Researcher: The target is a putative transcription coactivator from Bilateria, possibly just one domain of it: MSFNVGDRVFAKVRGYPPWPARVEDCIGDKSKPKAQKYSVLFYGTYETATLGPKDLFAYKDFKDKYGQQQKRKFFNEGLWEIENNPTVTPPGLGGLAAKLQ

The starting nanobody, numbered sequentially along its chain, is: QVQLQESGGGLVQAGGSLRLSCAAAGRTDRIIASGWFRQAPGKEREFVGTMTGTLGRTYYADSVKGRFIISRDNAKNTVYLQMNSLKPEDTAVYYCAAGVRIDSPSGVEAYWGQGTQVTVSS

Predicted complex (target, then binder):
Amino acid sequence: MSFNVGDRVFAKVRGYPPWPARVEDCIGDKSKPKAQKYSVLFYGTYETATLGPKDLFAYKDFKDKYGQQQKRKFFNEGLWEIENNPTVTPPGLGGLAAKLQ
Amino acid sequence: QVQLQESGGGLVQAGGSLRLSCAAAGRTDRIIASGWFRQAPGKEREFVGTMTGTLGRTYYADSVKGRFIISRDNAKNTVYLQMNSLKPEDTAVYYCAAGVRIDSPSGVEAYWGQGTQVTVSS
Repeated sequence: MSFNVGDRVFAKVRGYPPWPARVEDCIGDKSKPKAQKYSVLFYGTYETATLGPKDLFAYKDFKDKYGQQQKRKFFNEGLWEIENNPTVTPPGLGGLAAKLQ
Repeated sequence: QVQLQESGGGLVQAGGSLRLSCAAAGRTDRIIASGWFRQAPGKEREFVGTMTGTLGRTYYADSVKGRFIISRDNAKNTVYLQMNSLKPEDTAVYYCAAGVRIDSPSGVEAYWGQGTQVTVSS
């Protein structure tokens, strides 16, 4: 499975449920899809991670499976964002500084 | 609404260490990230470092990387900045800041502490 910048996904990191996220960058040789890495932005928290394709699940295909409300802090806000404001410009390091002003 | 109060500033010799604290009160459950900034006289406010609220990942300005460590105590709603190997150029007012999700689903607002003075003498 391969993904493009801007794709909406559920992204899996250890200790958390598959989380609503957006692909921000694709790293590596496109001719070797299993070797691709993806920088993702988590909706709700605006944290980032670099993940392989096995940890990413297309939003449209997995919305029914992974898109249920949860008690995890900011998860439900992330679900709202991936559906209703998926192009939000969240803080990164420099963007956090701007938001904190 | 979040209130932030820094403490732990003071005078320290070059090469020394100091730990700043940032106690948060109010809607602390809505904080998505905390950060430290500093401002020396006559200069623009400068990013020092951040810690994300969920994964706890930290990011630092190059000028402090390897010397400063952000940590937190969630039970006390407090974020720390451990400053090691201090240099005279680290002299500044240090500000704690938090990004807080407001009632709007996508809204985030910044809240700032009043600042604490750190002075590093040679």

Modeller: All the structures and binding outcomes here are computed, and none is measured.

Researcher: How would T52N, in CDR2, change the binder's engagement with the target?

Modeller: It weakens predicted engagement. The binder's Thr52 rests against target Glu47 and hydrogen-bonds to it, whereas the Asn52 variant cannot be placed reliably. Asparagine can also donate a hydrogen bond, so threonine's compact, branched shape may be what matters. The starting design remains the running best.

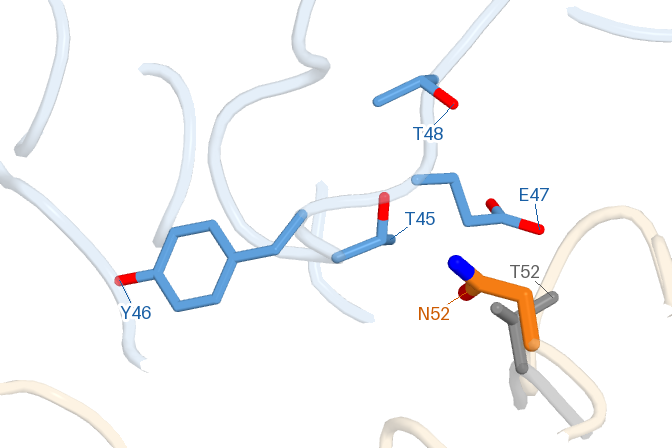
T52N beside target Tyr46, Glu47 and Thr48, with the old side chain gray, the new one orange and target residues blue. Each close-up shows one of several predicted models, with close polar atoms joined by dashes; a bond that most other predictions lack is treated as absent in the text.

Researcher: What do T54V and L55F, also in CDR2, do to affinity?

Modeller: They raise predicted affinity, and this variant becomes the running best. Both original residues touch target Tyr16 and Glu47. Val54 makes backbone hydrogen bonds to those two and reaches target Thr45 and Phe74, while Phe55 keeps leucine's contacts and adds target Trp19 and Phe42. More nonpolar surface plausibly suits this aromatic cluster, though neither replacement can be credited alone.

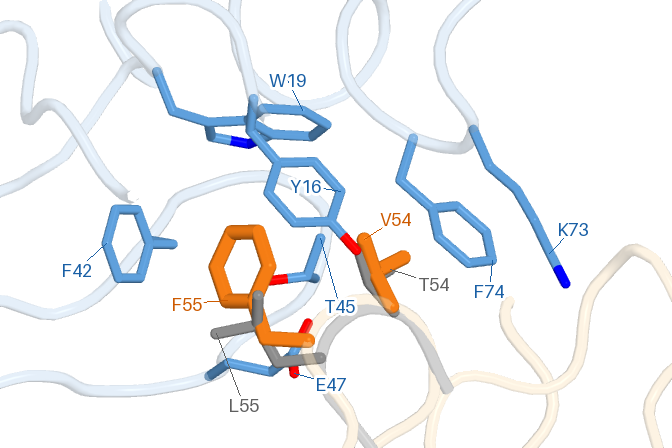
T54V and L55F among target Tyr16, Trp19, Phe42, Thr45, Glu47 and Phe74.

Researcher: Would ordering I31T with T52R give me a better binder than I have now?

Modeller: No, a much worse one is predicted. In CDR1, position 31 only grazes the target with either residue. Arg52 loses threonine's hydrogen bond and merely brushes target Tyr46, Glu47, Gly92 and Leu93. Binder Val54 gains target Lys73, but binder Val108 leaves Tyr46. Arginine may be too long to pair with Glu47 from here, although I31T could contribute too.

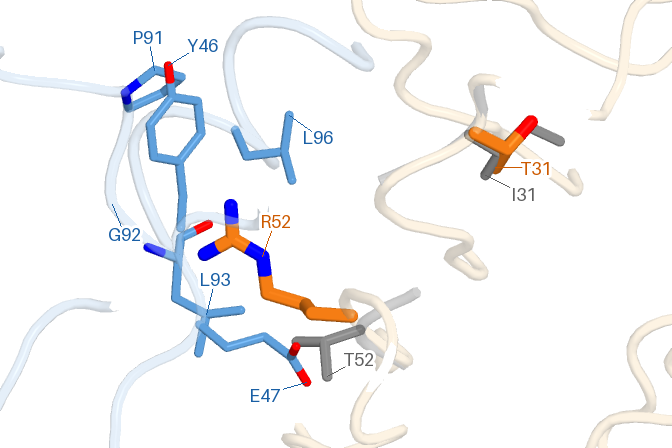
T52R and I31T, with target Tyr46, Glu47, Gly92 and Leu93.

Researcher: How would I32L, in CDR1, change engagement?

Modeller: It strengthens modelled engagement and joins the running best. Leu32 keeps isoleucine's contacts with target Tyr46 and Phe74 and adds Thr45. Binder Ile31 also gains a backbone hydrogen bond to target Lys73, which binder Val54 now touches. Moving the side-chain branch one carbon outward apparently improves the fit without changing the chemistry.

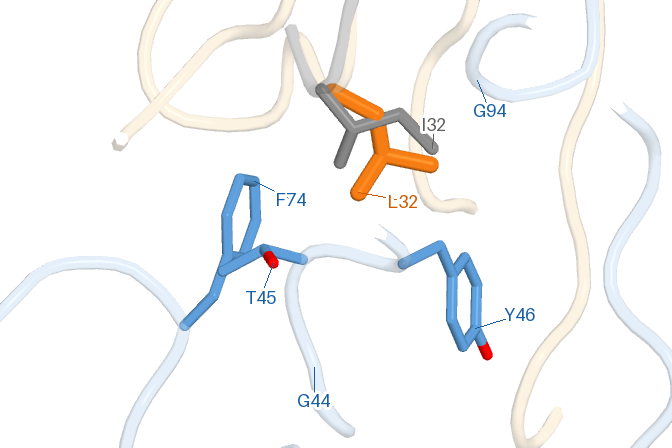
I32L beside target Thr45, Tyr46 and Phe74.

Researcher: What do V54I, Y59W and E109L do to affinity?

Modeller: They lower predicted affinity. Ile54 keeps valine's contacts and adds a backbone hydrogen bond to target Glu47. However, Trp59 in CDR2 loses tyrosine's contact with target Leu93, and Leu109 in CDR3 loses glutamate's faint touch on target Lys99. Binder Ile31, Ser106 and Ala110 also lose their links to target Lys73, Asn85 and Lys99, respectively. These scattered losses may explain the decline, but no single replacement can be blamed.

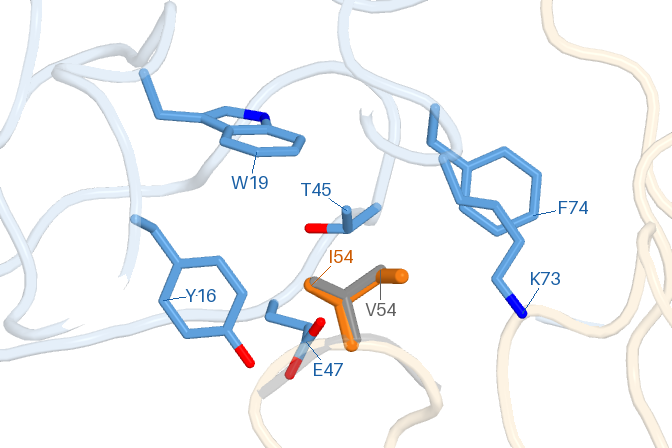
V54I among target Tyr16, Thr45, Glu47, Lys73 and Phe74.

Researcher: Would I31Q, R57I and S106R together give me a better binder?

Modeller: No, the prediction is far worse, with no dependable binding arrangement. In the running best, binder Ile31 bonds through backbone to target Lys73, Arg57 in CDR2 skims target Glu47, Thr48 and Ala49, and Ser106 in CDR3 hydrogen-bonds to target Tyr46, Glu81 and Asn85. The contacts don't reveal which replacement does the damage.

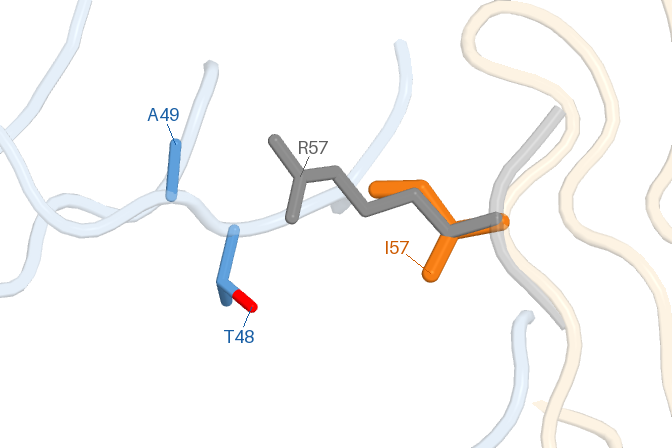
R57I near target Thr48 and Ala49, with the variant laid onto the earlier design's pose.

Researcher: How would R101A, in CDR3, change engagement?

Modeller: It weakens predicted engagement sharply, leaving the binder's placement uncertain. Arg101 forms a salt bridge with target Glu81, hydrogen-bonds to Tyr46 and the Gly44 backbone, and lies against Phe74 and Glu77. Alanine has neither the reach nor the charge for this, which suggests that arginine anchors the interface.

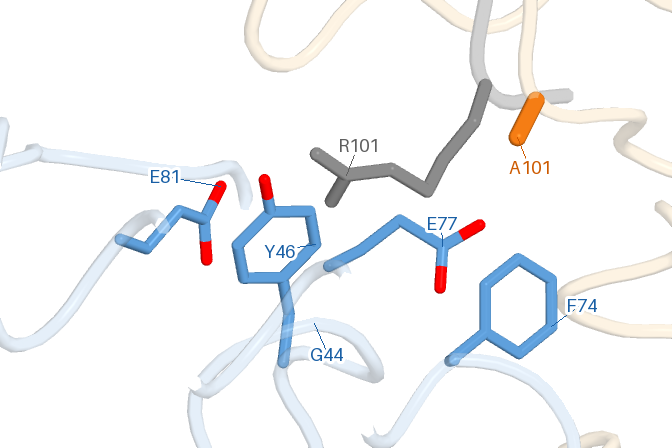
R101A with target Gly44, Tyr46, Phe74, Glu77 and Glu81.

Researcher: What do Y59L and R101F do to affinity?

Modeller: They lower predicted affinity greatly, and no trustworthy complex emerges. The binder gives up both Tyr59, which touches target Leu93, and Arg101 with its polar network around target Glu81. Losing arginine is the likelier cause, given the alanine result, but this pair cannot establish that.

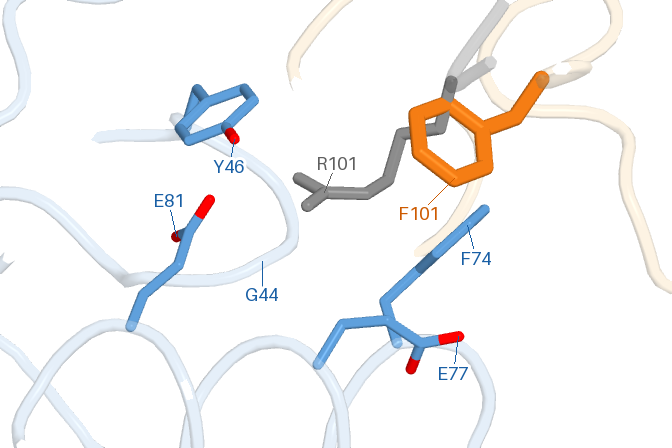
R101F with target Gly44, Tyr46, Phe74, Glu77 and Glu81.

Researcher: Would ordering T52K give me a better binder?

Modeller: No, it is expected to be much worse. Lys52 still touches target Glu47, but threonine's hydrogen bond disappears and no salt bridge takes its place. An opposite charge nearby seems of little use unless the side chain's length lets the charged groups meet.

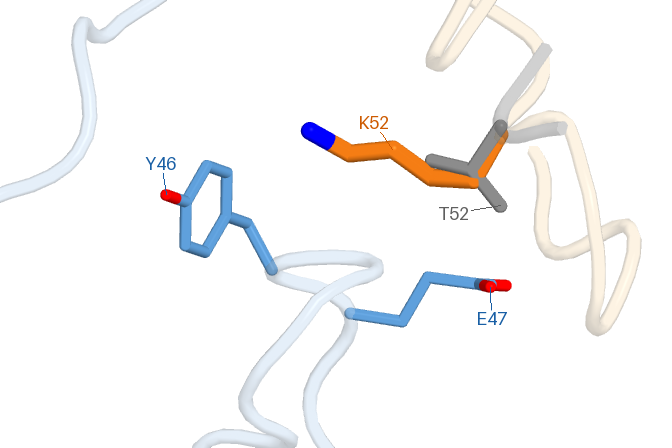
T52K beside target Tyr46 and Glu47.

Researcher: How would I31L, L32Y and V54N change engagement?

Modeller: They weaken it greatly in the model, which finds no convincing placement. Binder Leu32 and Val54 both contact target Thr45 and Phe74, beside Ile31's backbone bond to target Lys73. Tyrosine might crowd that patch, and asparagine might bury polar atoms in it, but the individual effects are unresolved.

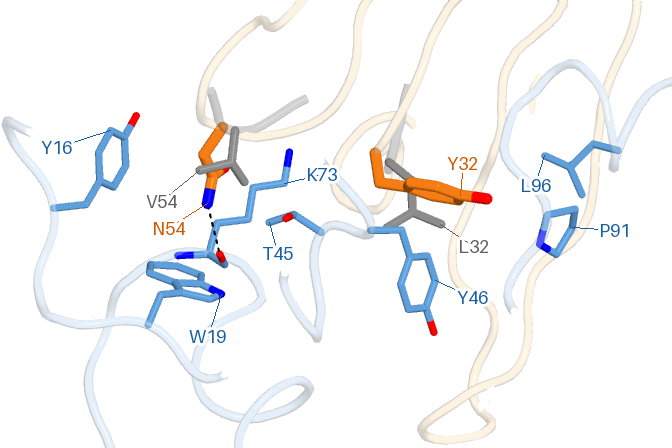
V54N and L32Y, with target Tyr16, Trp19, Thr45, Tyr46 and Lys73.

Researcher: What does A110T, in CDR3, do to affinity?

Modeller: Nothing meaningful; predicted affinity holds steady, and the running best stays. Ala110 touches target Lys99, while Thr110 has no consistent partner, and binder Tyr59 also leaves target Leu93. Both contacts therefore look dispensable.

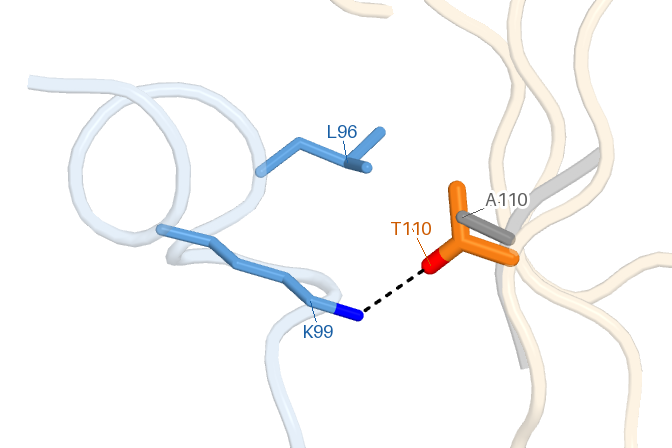
A110T near target Leu96 and Lys99.

Researcher: Would V108Y, also in CDR3, give me a better binder?

Modeller: No, a worse one is predicted. Tyr108 keeps valine's contact with target Pro91 but loses its backbone hydrogen bond to target Lys99. The larger ring finds no new partner and may push the binder's loop out of position.

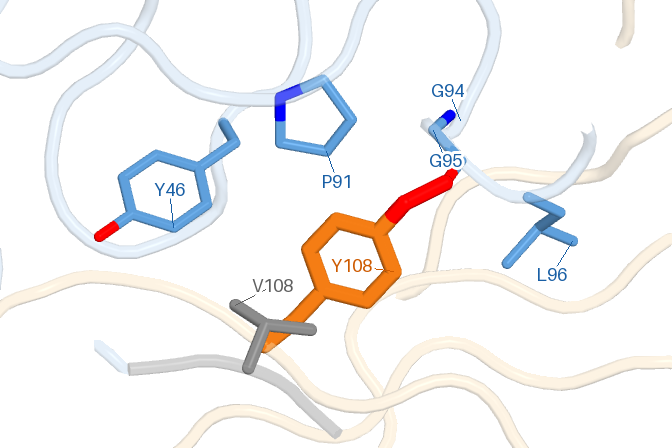
V108Y with target Tyr46, Pro91 and Leu96.

Researcher: How would R101F alone change engagement?

Modeller: It weakens predicted engagement severely, again without a reliable complex, so Y59L is not needed for such a drop. Phenylalanine offers bulk beside target Tyr46 and Phe74, but it cannot reproduce arginine's hydrogen bonds or its salt bridge to target Glu81. Filling the space is apparently not enough.

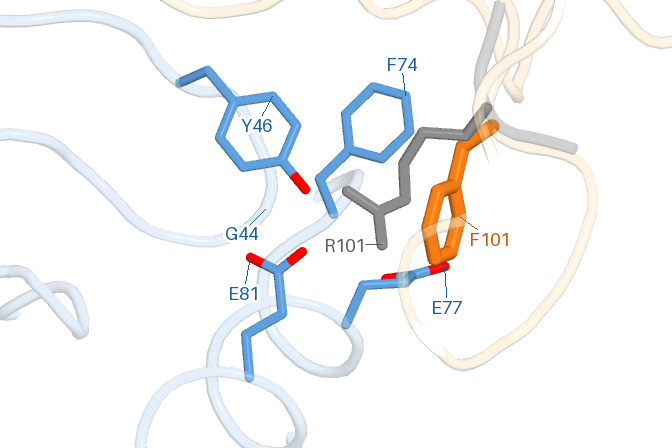
R101F with target Gly44, Tyr46, Phe74, Glu77 and Glu81.

Researcher: What does G53E, in CDR2, do to affinity?

Modeller: It raises predicted affinity, giving a new running best. Gly53 only brushes target Glu47, whereas Glu53 lies along target Lys73 and forms a salt bridge with it. The backbone bond to Lys73 passes from binder Ile31 to Asp29. The new charge pair probably outweighs the loss of binder Tyr59's and Ala110's contacts with target Leu93 and Lys99.

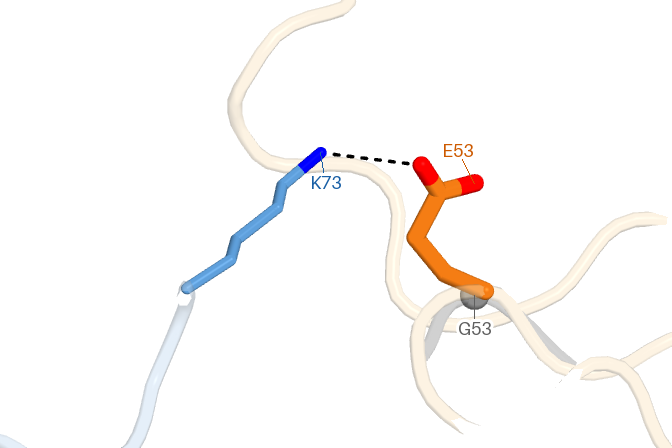
G53E beside target Lys73.

Researcher: Would L32I, E53G and R57N give me a better binder?

Modeller: No, a far worse one in the prediction. Ile32 loses target Thr45, Gly53 loses the salt bridge to target Lys73, and Asn57 only grazes target Thr48, whose backbone arginine hydrogen-bonds to. Binder Val54 also leaves Lys73. New contacts from binder Arg45 to target Leu100 and binder Val108 to target Lys99 don't compensate. Undoing two helpful replacements probably explains much of this, leaving R57N's share unknown.

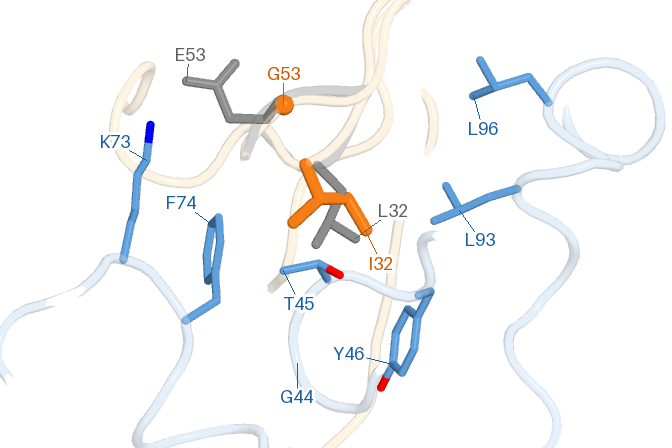
L32I and E53G, with target Thr45, Tyr46, Lys73 and Phe74.

Researcher: How would S106K change engagement?

Modeller: It leaves predicted engagement about the same, so Ser106 stays. Serine's hydrogen bonds to target Glu81 and Asn85 vanish, and lysine finds no lasting partner. The binder shifts, lifting its Pro105 off target Trp80 while its Tyr59 and Val108 meet target Leu93 and Gly95. This part of the interface seems able to trade contacts.

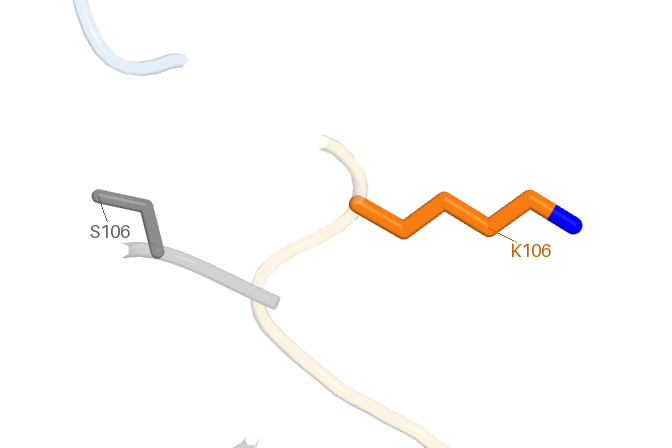
S106K, with the old binder laid onto the new pose and no target residue close enough to draw.

Researcher: What does V54Y do to affinity?

Modeller: Nothing meaningful is predicted, and Val54 stays. Tyr54 keeps valine's contacts, rests against target Glu47 and hydrogen-bonds to the target Lys73 backbone. But the binder shifts: its Asp29 loses the bond to Lys73, its Phe55 swaps target Trp19 for Val13, and its framework Phe37 meets target Leu96. A large ring fits here, with gains and losses apparently cancelling.

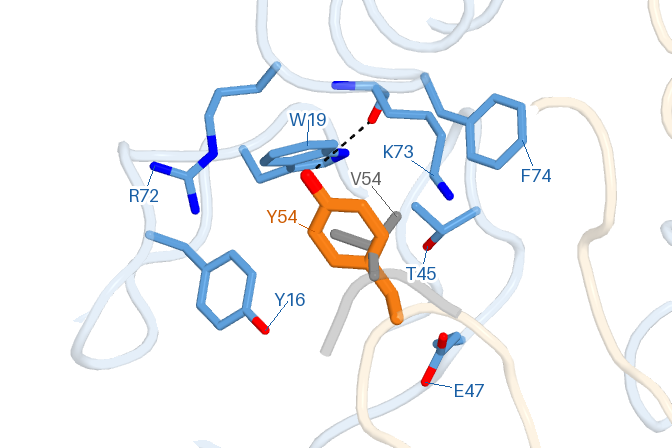
V54Y among target Tyr16, Trp19, Thr45, Glu47 and Lys73.

Researcher: Would R57F, G99A and A110T give me a better binder?

Modeller: Yes, a better one is predicted, and it becomes the running best. Phe57 trades arginine's hydrogen bond to the Thr48 backbone for broad contact along the target strand at Glu47, Thr48 and Ala49. In CDR3, Ala99 settles against target Leu93, which glycine only grazes, and Thr110 now brushes it too. Binder Phe55 gains target Val13, while Val54 loses its backbone bond to Glu47. A110T alone makes little difference on an earlier design, so added nonpolar contact at 57 or 99 is the likelier cause.

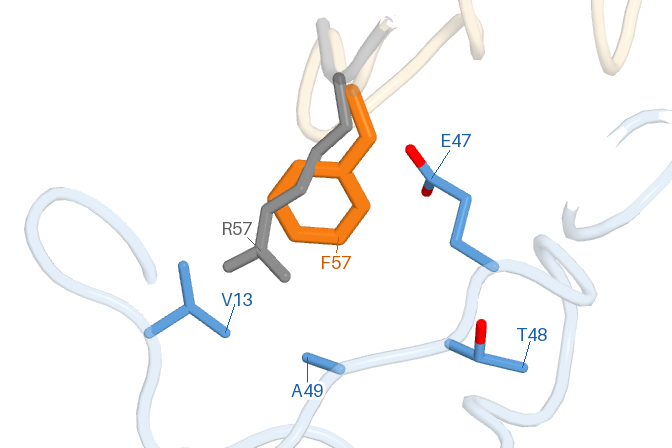
R57F with target Val13, Glu47, Thr48 and Ala49.

Researcher: Which design comes out best overall?

Modeller: This one, carrying I32L, G53E, T54V, L55F, R57F, G99A and A110T. It has a confidently modelled interface and is predicted to bind far better than the start: QVQLQESGGGLVQAGGSLRLSCAAAGRTDRILASGWFRQAPGKEREFVGTMTEVFGFTYYADSVKGRFIISRDNAKNTVYLQMNSLKPEDTAVYYCAAAVRIDSPSGVETYWGQGTQVTVSS

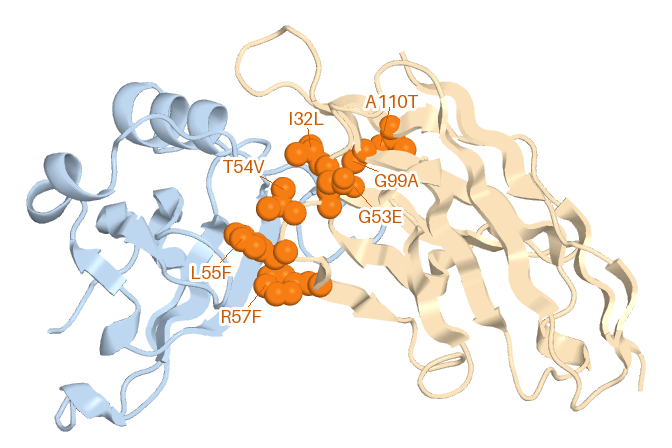
The whole final complex, with the target pale blue, the binder pale orange and side chains that differ from the start as orange spheres.

Researcher: What does this target want from a binder?

Modeller: The predictions favor precise polar contacts around a nonpolar patch. On the binder, keep arginine at 101 for the site formed by target Gly44, Tyr46, Glu77 and Glu81, threonine at 52 for target Glu47, and glutamate at 53 for target Lys73. Leucine at 32 suits target Thr45, Tyr46 and Phe74.

Valine at 54 with phenylalanine at 55 covers the aromatic cluster around target Tyr16 and Trp19, and tyrosine is tolerated at 54. Phenylalanine at 57 along the target strand and alanine at 99 against target Leu93 are favored as part of a combination. Binder positions 106 and 110 look more forgiving.

The predictions argue against alanine or phenylalanine at 101, asparagine or long basic side chains at 52, and tyrosine in place of the compact valine at 108.